Substitutions in a minibinder against a bacterial WG repeat-containing protein

The target, a bacterial WG repeat-containing protein or one domain of it: MFDFSAEIKSFHSLGNVLLNTNISVYLAEMYADHCVEYKEYLLPDASKRFAYVLDDTLTISTESDGNIFSIGCNQNYKGLYKNLLYAGQEIGEIKKLTYRQRIFNGSIIIDEDFGFLFILPSPFDEIADSIDSIPSDLKLNEIYIGDYSFWDPCK

The starting minibinder, 85 residues long: GFNVEDFDPEVQKLFYEFIEILKRMEKNGITEEDLTELYQILKELKKRMTGKDLQEFFRFLKKNYRNAFIAFKRYLRKYFPNPLQ

The site on the target includes a patch around Leu43, Pro44 and Asp45, an acidic stretch from Asp125 to Asp129, and hydrophobic residues such as Phe104, Leu117, Tyr148 and Trp151. The binder meets it with helices 2, 3 and 4 and a C-terminal loop. Every structure and binding outcome here is computed, and none is measured. Each design is compared with the parent sequence, meaning the best one so far, and its substitutions carry forward only where stated.

Q: Binder Lys46, in helix 2, rests on target Phe150, and loop residue Pro83 on target Asn105 and Gly106. Is lysine 46 to tryptophan, with proline 83 to serine, a gain or a loss?

A: A large predicted loss. No reliable pose emerges, so contacts cannot explain it, and neither substitution can be singled out.

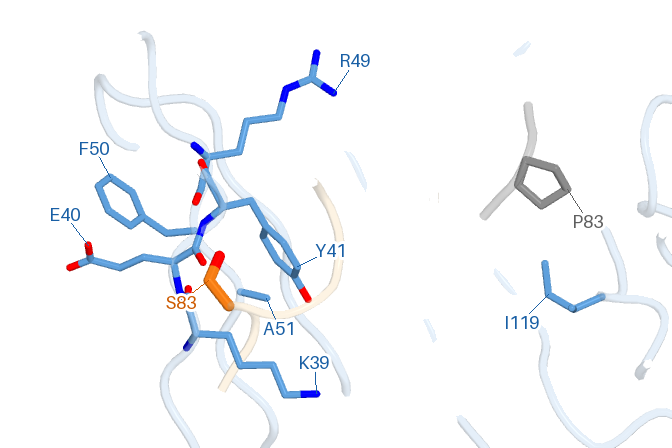
Proline 83 (gray) to serine (orange), laid onto the earlier pose, with target residues including Tyr41, Arg49 and Ile119 (blue). These views use one predicted model apiece and draw its polar contacts as dashes; the discussion ignores those that don't recur across predictions.

Q: Binder Gln55, in helix 3, hydrogen-bonds to target Asn105, and binder Arg77, in helix 4, pairs with target Asp125. With glutamine 55 to aspartate and arginine 77 to lysine, does the design bind better or worse than the parent sequence?

A: Better, as modelled, and both carry forward. Asp55 lies against target Phe104 and Trp151, while Lys77 keeps the salt bridge. Binder Arg59 now engages target Asp129 and the Ile103 backbone, perhaps outweighing contacts that binder Lys62 loses. The credit belongs to the pair.

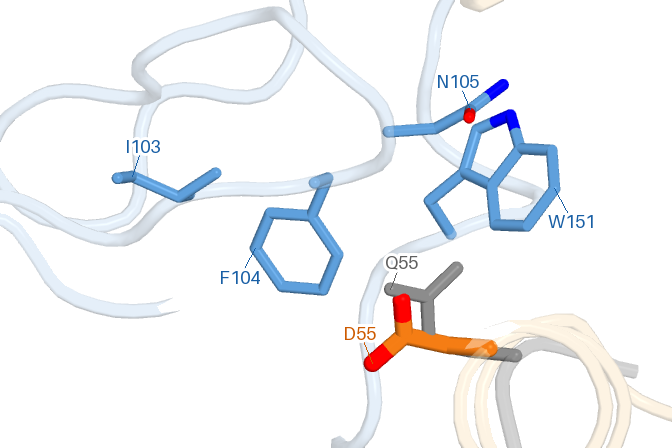
Glutamine 55 to aspartate, with target Ile103, Phe104, Asn105 and Trp151.

Q: The binder's loop residue Leu84 nestles among target Phe104, Ser107, Ile109, Leu117, Tyr148 and Trp151. Would leucine 84 to lysine change binding?

A: Yes, it is predicted to weaken. Lysine trades that packing for a hydrogen bond to the target's Asn105 backbone. A charge probably suits this greasy pocket poorly.

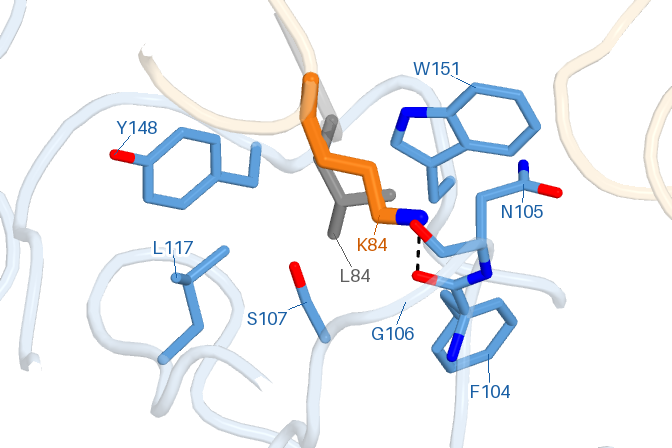
Leucine 84 to lysine, with target Phe104, Asn105, Leu117 and Trp151.

Q: Binder Tyr39, in helix 2, covers target Pro44 and Asp45. Is tyrosine 39 to leucine a gain or a loss?

A: A computed loss. Leucine reaches only Pro44, and may cover this target loop less well than a broad ring does.

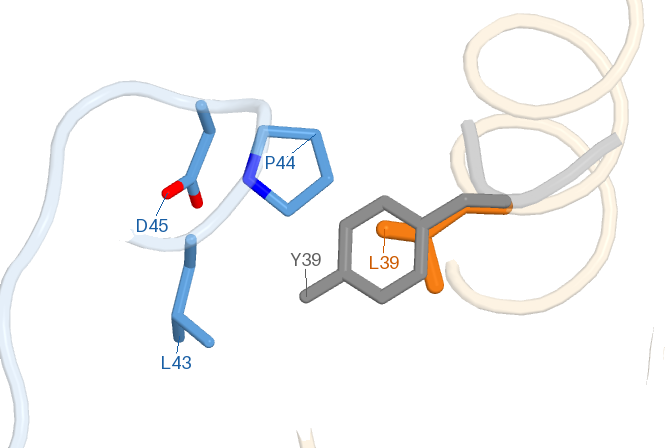
Tyrosine 39 to leucine, with target Leu43, Pro44 and Asp45.

Q: Does lysine 46 to leucine, where the binder meets target Phe150, leave the design holding the target more or less tightly than the parent sequence does?

A: Less tightly, by prediction. Leucine still touches Phe150, so the contacts leave this unexplained.

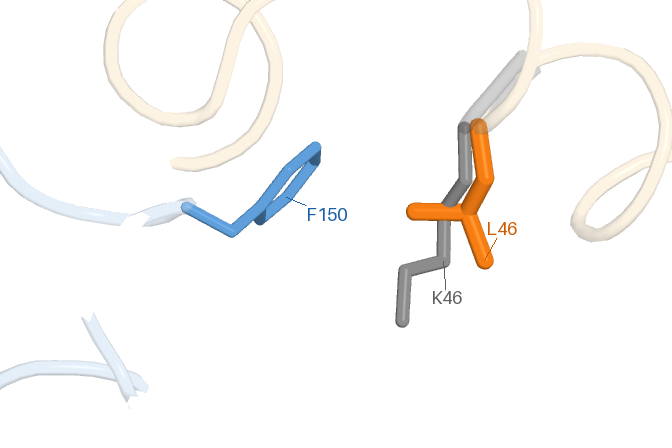
Lysine 46 to leucine, with target Phe150.

Q: Binder Lys52, in helix 3, touches target Pro153, while binder Leu84 fills its pocket. Would lysine 52 to methionine, with leucine 84 to alanine, make a difference?

A: Yes, weaker binding is expected. Met52 keeps its contact, but Ala84 retains only a backbone hydrogen bond to target Trp151. The emptied pocket is the likelier cause, though the two changes are not separated.

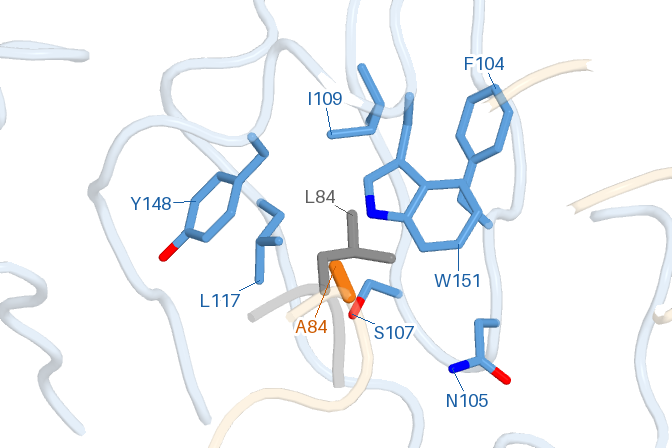
Leucine 84 to alanine, with target Phe104, Leu117, Tyr148 and Trp151.

Q: Binder Tyr79, in helix 4, lies along target Leu42, Leu43 and Pro44. Is tyrosine 79 to isoleucine a gain or a loss?

A: A predicted gain, and it joins the parent sequence. Isoleucine keeps the Leu43 and Pro44 contacts, and binder Phe80 adds target Tyr41 and Phe69. A smaller neighbor may let that ring settle in.

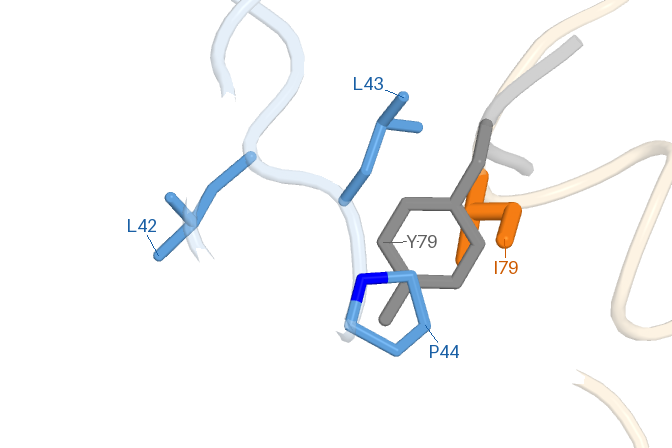
Tyrosine 79 to isoleucine, with target Leu42, Leu43 and Pro44.

Q: Binder Thr36, in helix 2, grazes target Pro44. With threonine 36 to serine, does the design bind better or worse than the parent sequence?

A: Neither; modelled binding is about equal. Serine also grazes Pro44, suggesting that either small residue fits. Binder Tyr39 loses touch with target Asp45 at no apparent cost.

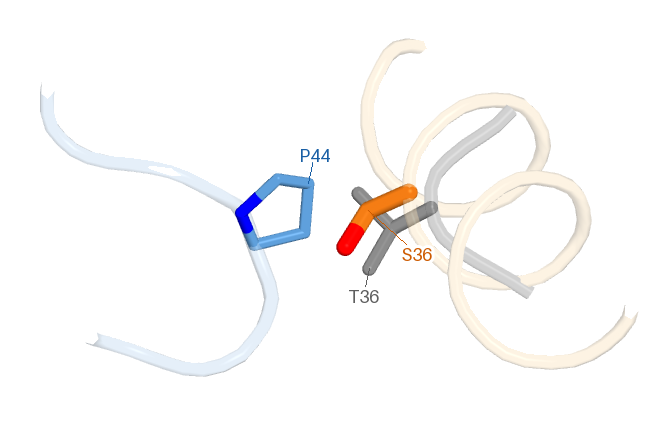
Threonine 36 to serine, with target Pro44.

Q: Binder Gln40, in helix 2, hydrogen-bonds to the backbone of target Pro44. Would glutamine 40 to leucine alter binding?

A: Yes, it is predicted to strengthen, and Leu40 is kept. Leucine sits against target Asp45. That packing may be worth more than a hydrogen bond for which water competes.

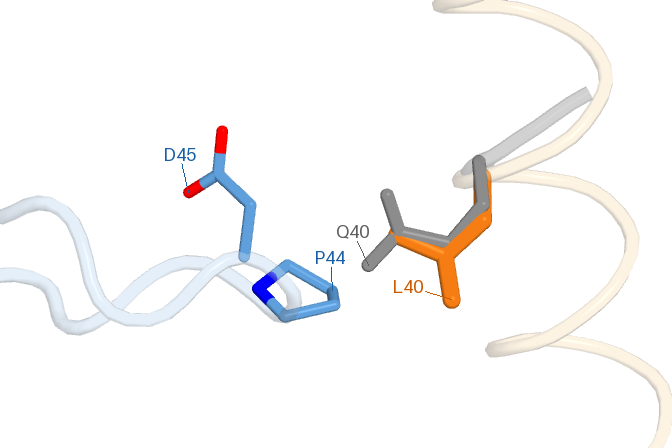
Glutamine 40 to leucine, with target Pro44 and Asp45.

Q: In binder helix 4, Ile70 leans on target Glu126 and Tyr75 skims target Pro44. Is isoleucine 70 to methionine, with tyrosine 75 to isoleucine, a gain or a loss?

A: A large computed loss. Met70 still meets Glu126, while Ile75 has no consistent target contact. Hydrogen bonds from binder Lys73 to the target's Asp125 backbone and from binder Asn82 to target Ser61 disappear. Either substitution might shift the helix.

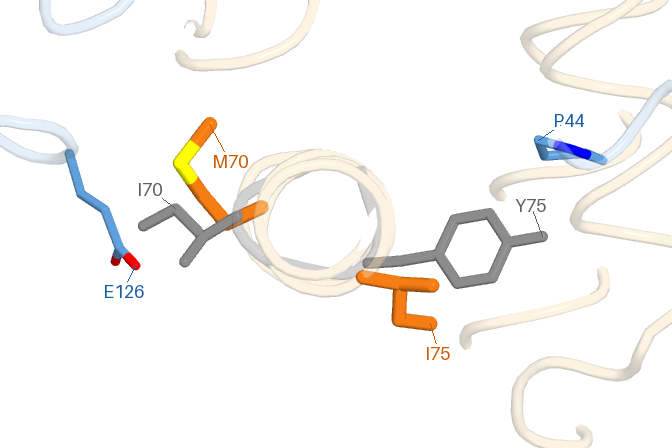
Isoleucine 70 to methionine and tyrosine 75 to isoleucine, with target Pro44 and Glu126.

Q: In the current parent sequence, binder Pro83 sits against target Leu117, Ile119, Tyr144 and Tyr148. Does proline 83 to phenylalanine tighten or loosen the binder's hold on the target?

A: It is predicted to loosen it greatly. Phenylalanine finds no lasting contact, and binder Leu84 loses target Phe104. Proline's compact, rigid ring probably shapes the loop to fit.

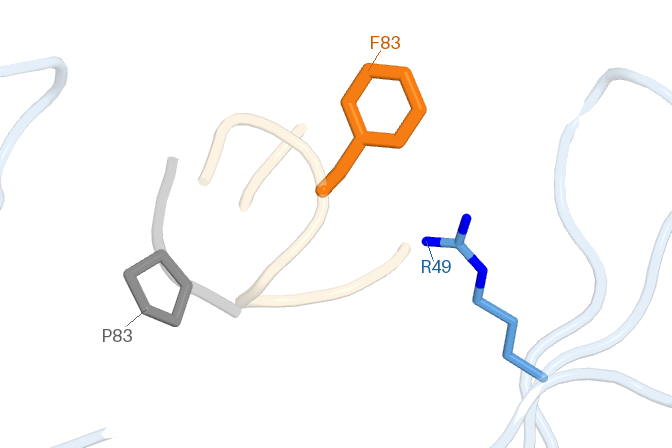
Proline 83 to phenylalanine, with target Arg49 and the old binder laid onto the new pose.

Q: The binder's loop residue Phe80 contacts target Tyr41, Leu43, Arg49 and Phe69. Would phenylalanine 80 to leucine change binding?

A: Yes, modelled binding weakens. Leucine merely brushes Arg49, and binder Pro81 changes partners. Spanning this patch seems to take the larger, aromatic side chain.

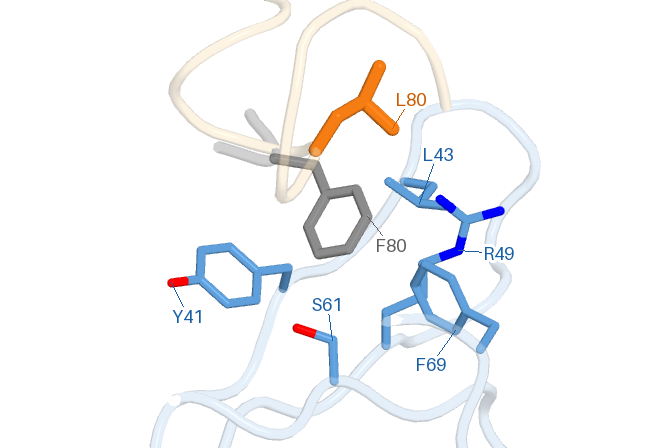
Phenylalanine 80 to leucine, with target Tyr41, Leu43, Arg49 and Phe69.

Q: Binder Leu84 now touches target Phe104, Ser107, Leu117, Tyr148 and Trp151. Is leucine 84 to tyrosine a gain or a loss?

A: A predicted loss. Tyrosine keeps only Trp151, and binder Lys73 loses its hydrogen bonds to the target. Taken with lysine and alanine, this suggests a pocket suited to a medium-sized nonpolar residue.

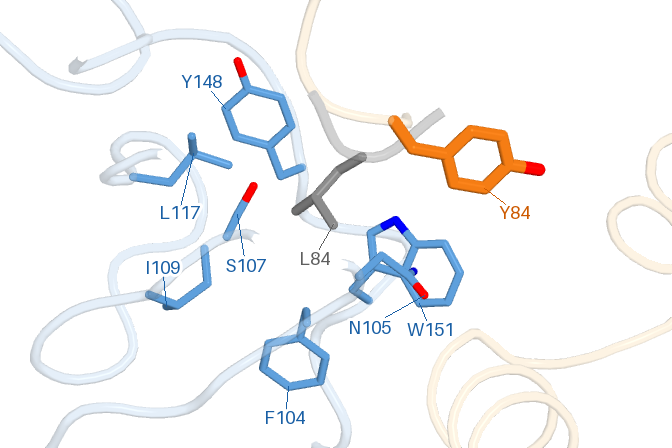
Leucine 84 to tyrosine, with target Phe104, Leu117, Tyr148 and Trp151.

Q: Binder Lys46 touches target Phe150, and loop residue Pro81 touches target Tyr41. With lysine 46 to methionine and proline 81 to tyrosine, does the design bind better or worse than the parent sequence?

A: Much worse, as computed. Met46 stays on Phe150, but Tyr81 moves to target Leu43, and binder Phe80 loses target Leu43 and Phe69. A rearranged loop is a plausible cause, though either substitution may contribute.

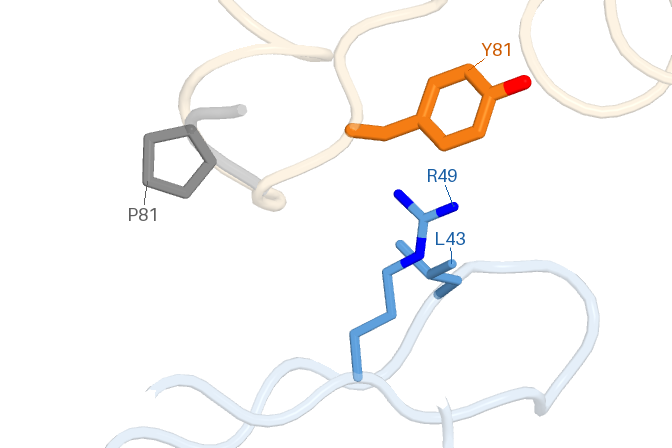
Proline 81 to tyrosine, with target Leu43 and Arg49 and the old binder laid onto the new pose.

Q: Would tyrosine 39 to aspartate, replacing the binder's ring over target Pro44 and Asp45, affect binding?

A: Yes, it is expected to be far weaker. Asp39 touches only Pro44, and several contacts of the binder's loop vanish. Besides removing the ring, the substitution may bring repulsion from target Asp45.

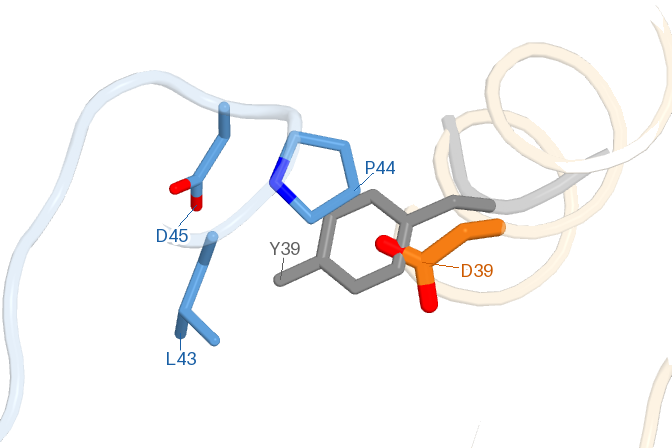
Tyrosine 39 to aspartate, with target Leu43, Pro44 and Asp45.

Q: Is threonine 36 to tryptophan, at the binder's glancing contact with target Pro44, a gain or a loss?

A: A large predicted loss. Tryptophan presses on Pro44, but binder Tyr39, Phe80 and Asn82 each lose a contact. Since serine is tolerated, bulk here probably nudges the binder out of position.

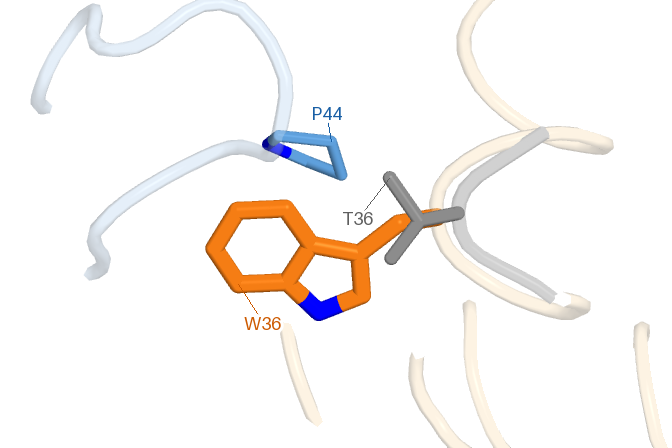
Threonine 36 to tryptophan, with target Pro44.

Q: Binder Lys43, in helix 2, forms a salt bridge with target Asp45. Does lysine 43 to histidine strengthen or weaken the binder's grip on the target?

A: Neither; predicted binding is about the same. Histidine hardly reaches Asp45, so the bridge appears to contribute little.

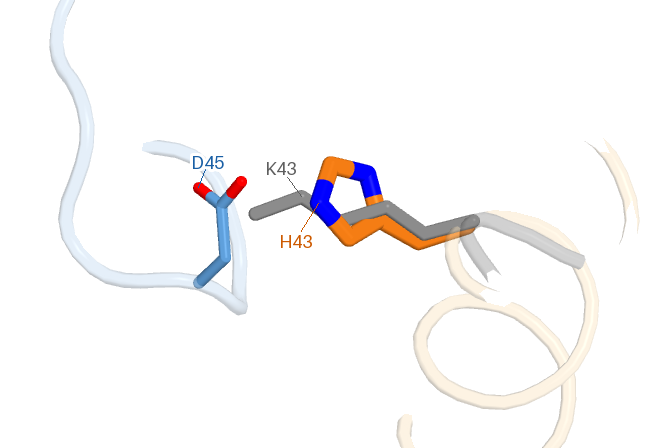
Lysine 43 to histidine, with target Asp45.

Q: Would proline 83 to leucine, where the binder meets target Leu117, Ile119, Tyr144 and Tyr148, change binding?

A: Yes, computed binding is weaker. Leucine leaves that surface and only skims target Leu43 and Arg49. As with phenylalanine, hydrophobicity seems unable to replace proline's shape.

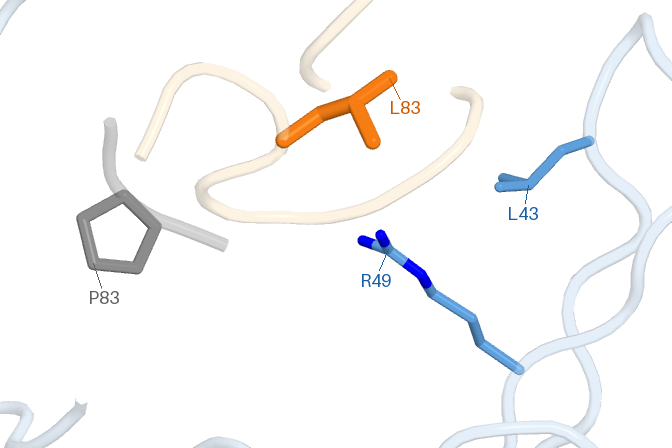
Proline 83 to leucine, with target Leu43 and Arg49 and the old binder laid onto the new pose.

Q: The binder's loop residue Asn82 hydrogen-bonds to target Ser61 and Ser70. Is asparagine 82 to glutamate a gain or a loss?

A: A wash, by prediction, so asparagine stays. Glutamate adds a contact with target Phe69 and keeps both hydrogen bonds, which may be why it is tolerated.

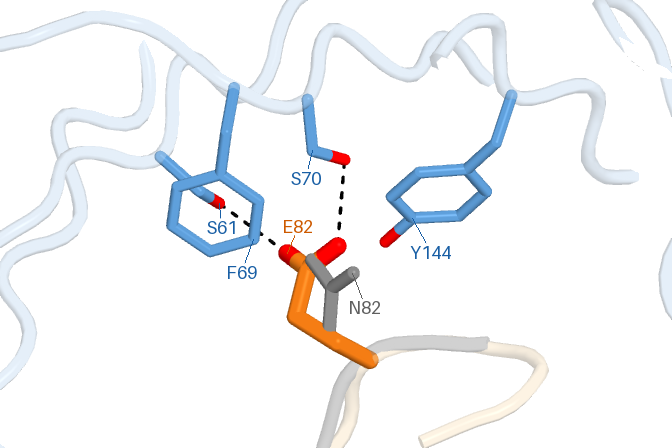
Asparagine 82 to glutamate, with target Ser61, Phe69, Ser70 and Tyr144.

The best design overall: GFNVEDFDPEVQKLFYEFIEILKRMEKNGITEEDLTELYLILKELKKRMTGKDLDEFFRFLKKNYRNAFIAFKRYLKKIFPNPLQ

It carries glutamine 40 to leucine, glutamine 55 to aspartate, arginine 77 to lysine and tyrosine 79 to isoleucine. It is predicted to bind far better than the start, through a confidently modelled interface.

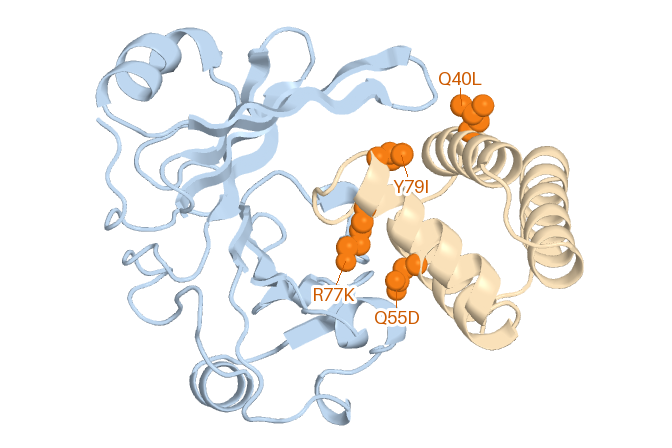
The final complex, with the target pale blue, the binder pale orange and side chains that differ from the start as orange spheres.

Against this target, the predictions favor a closely fitted binder loop: aromatic Phe80, rigid Pro83 and medium-sized, nonpolar Leu84, with a hydrogen-bonding residue at 82 and possibly proline at 81. Near target Pro44 and Asp45, they favor a binder with tyrosine at 39, leucine at 40, isoleucine at 79 and a small residue at 36. Lysine is preferred to leucine at binder position 46, and Asp55 and Lys77 are supported as a pair. Binder Arg59, Lys62, Arg74 and Lys77 complement the target's acidic stretch, though their separate contributions are untested. What the predictions disfavor in the binder is bulk at 36, loss of the ring at 39 (especially for an acid) or 80, replacement of Pro83, and a charged, oversized or probably undersized side chain at 84.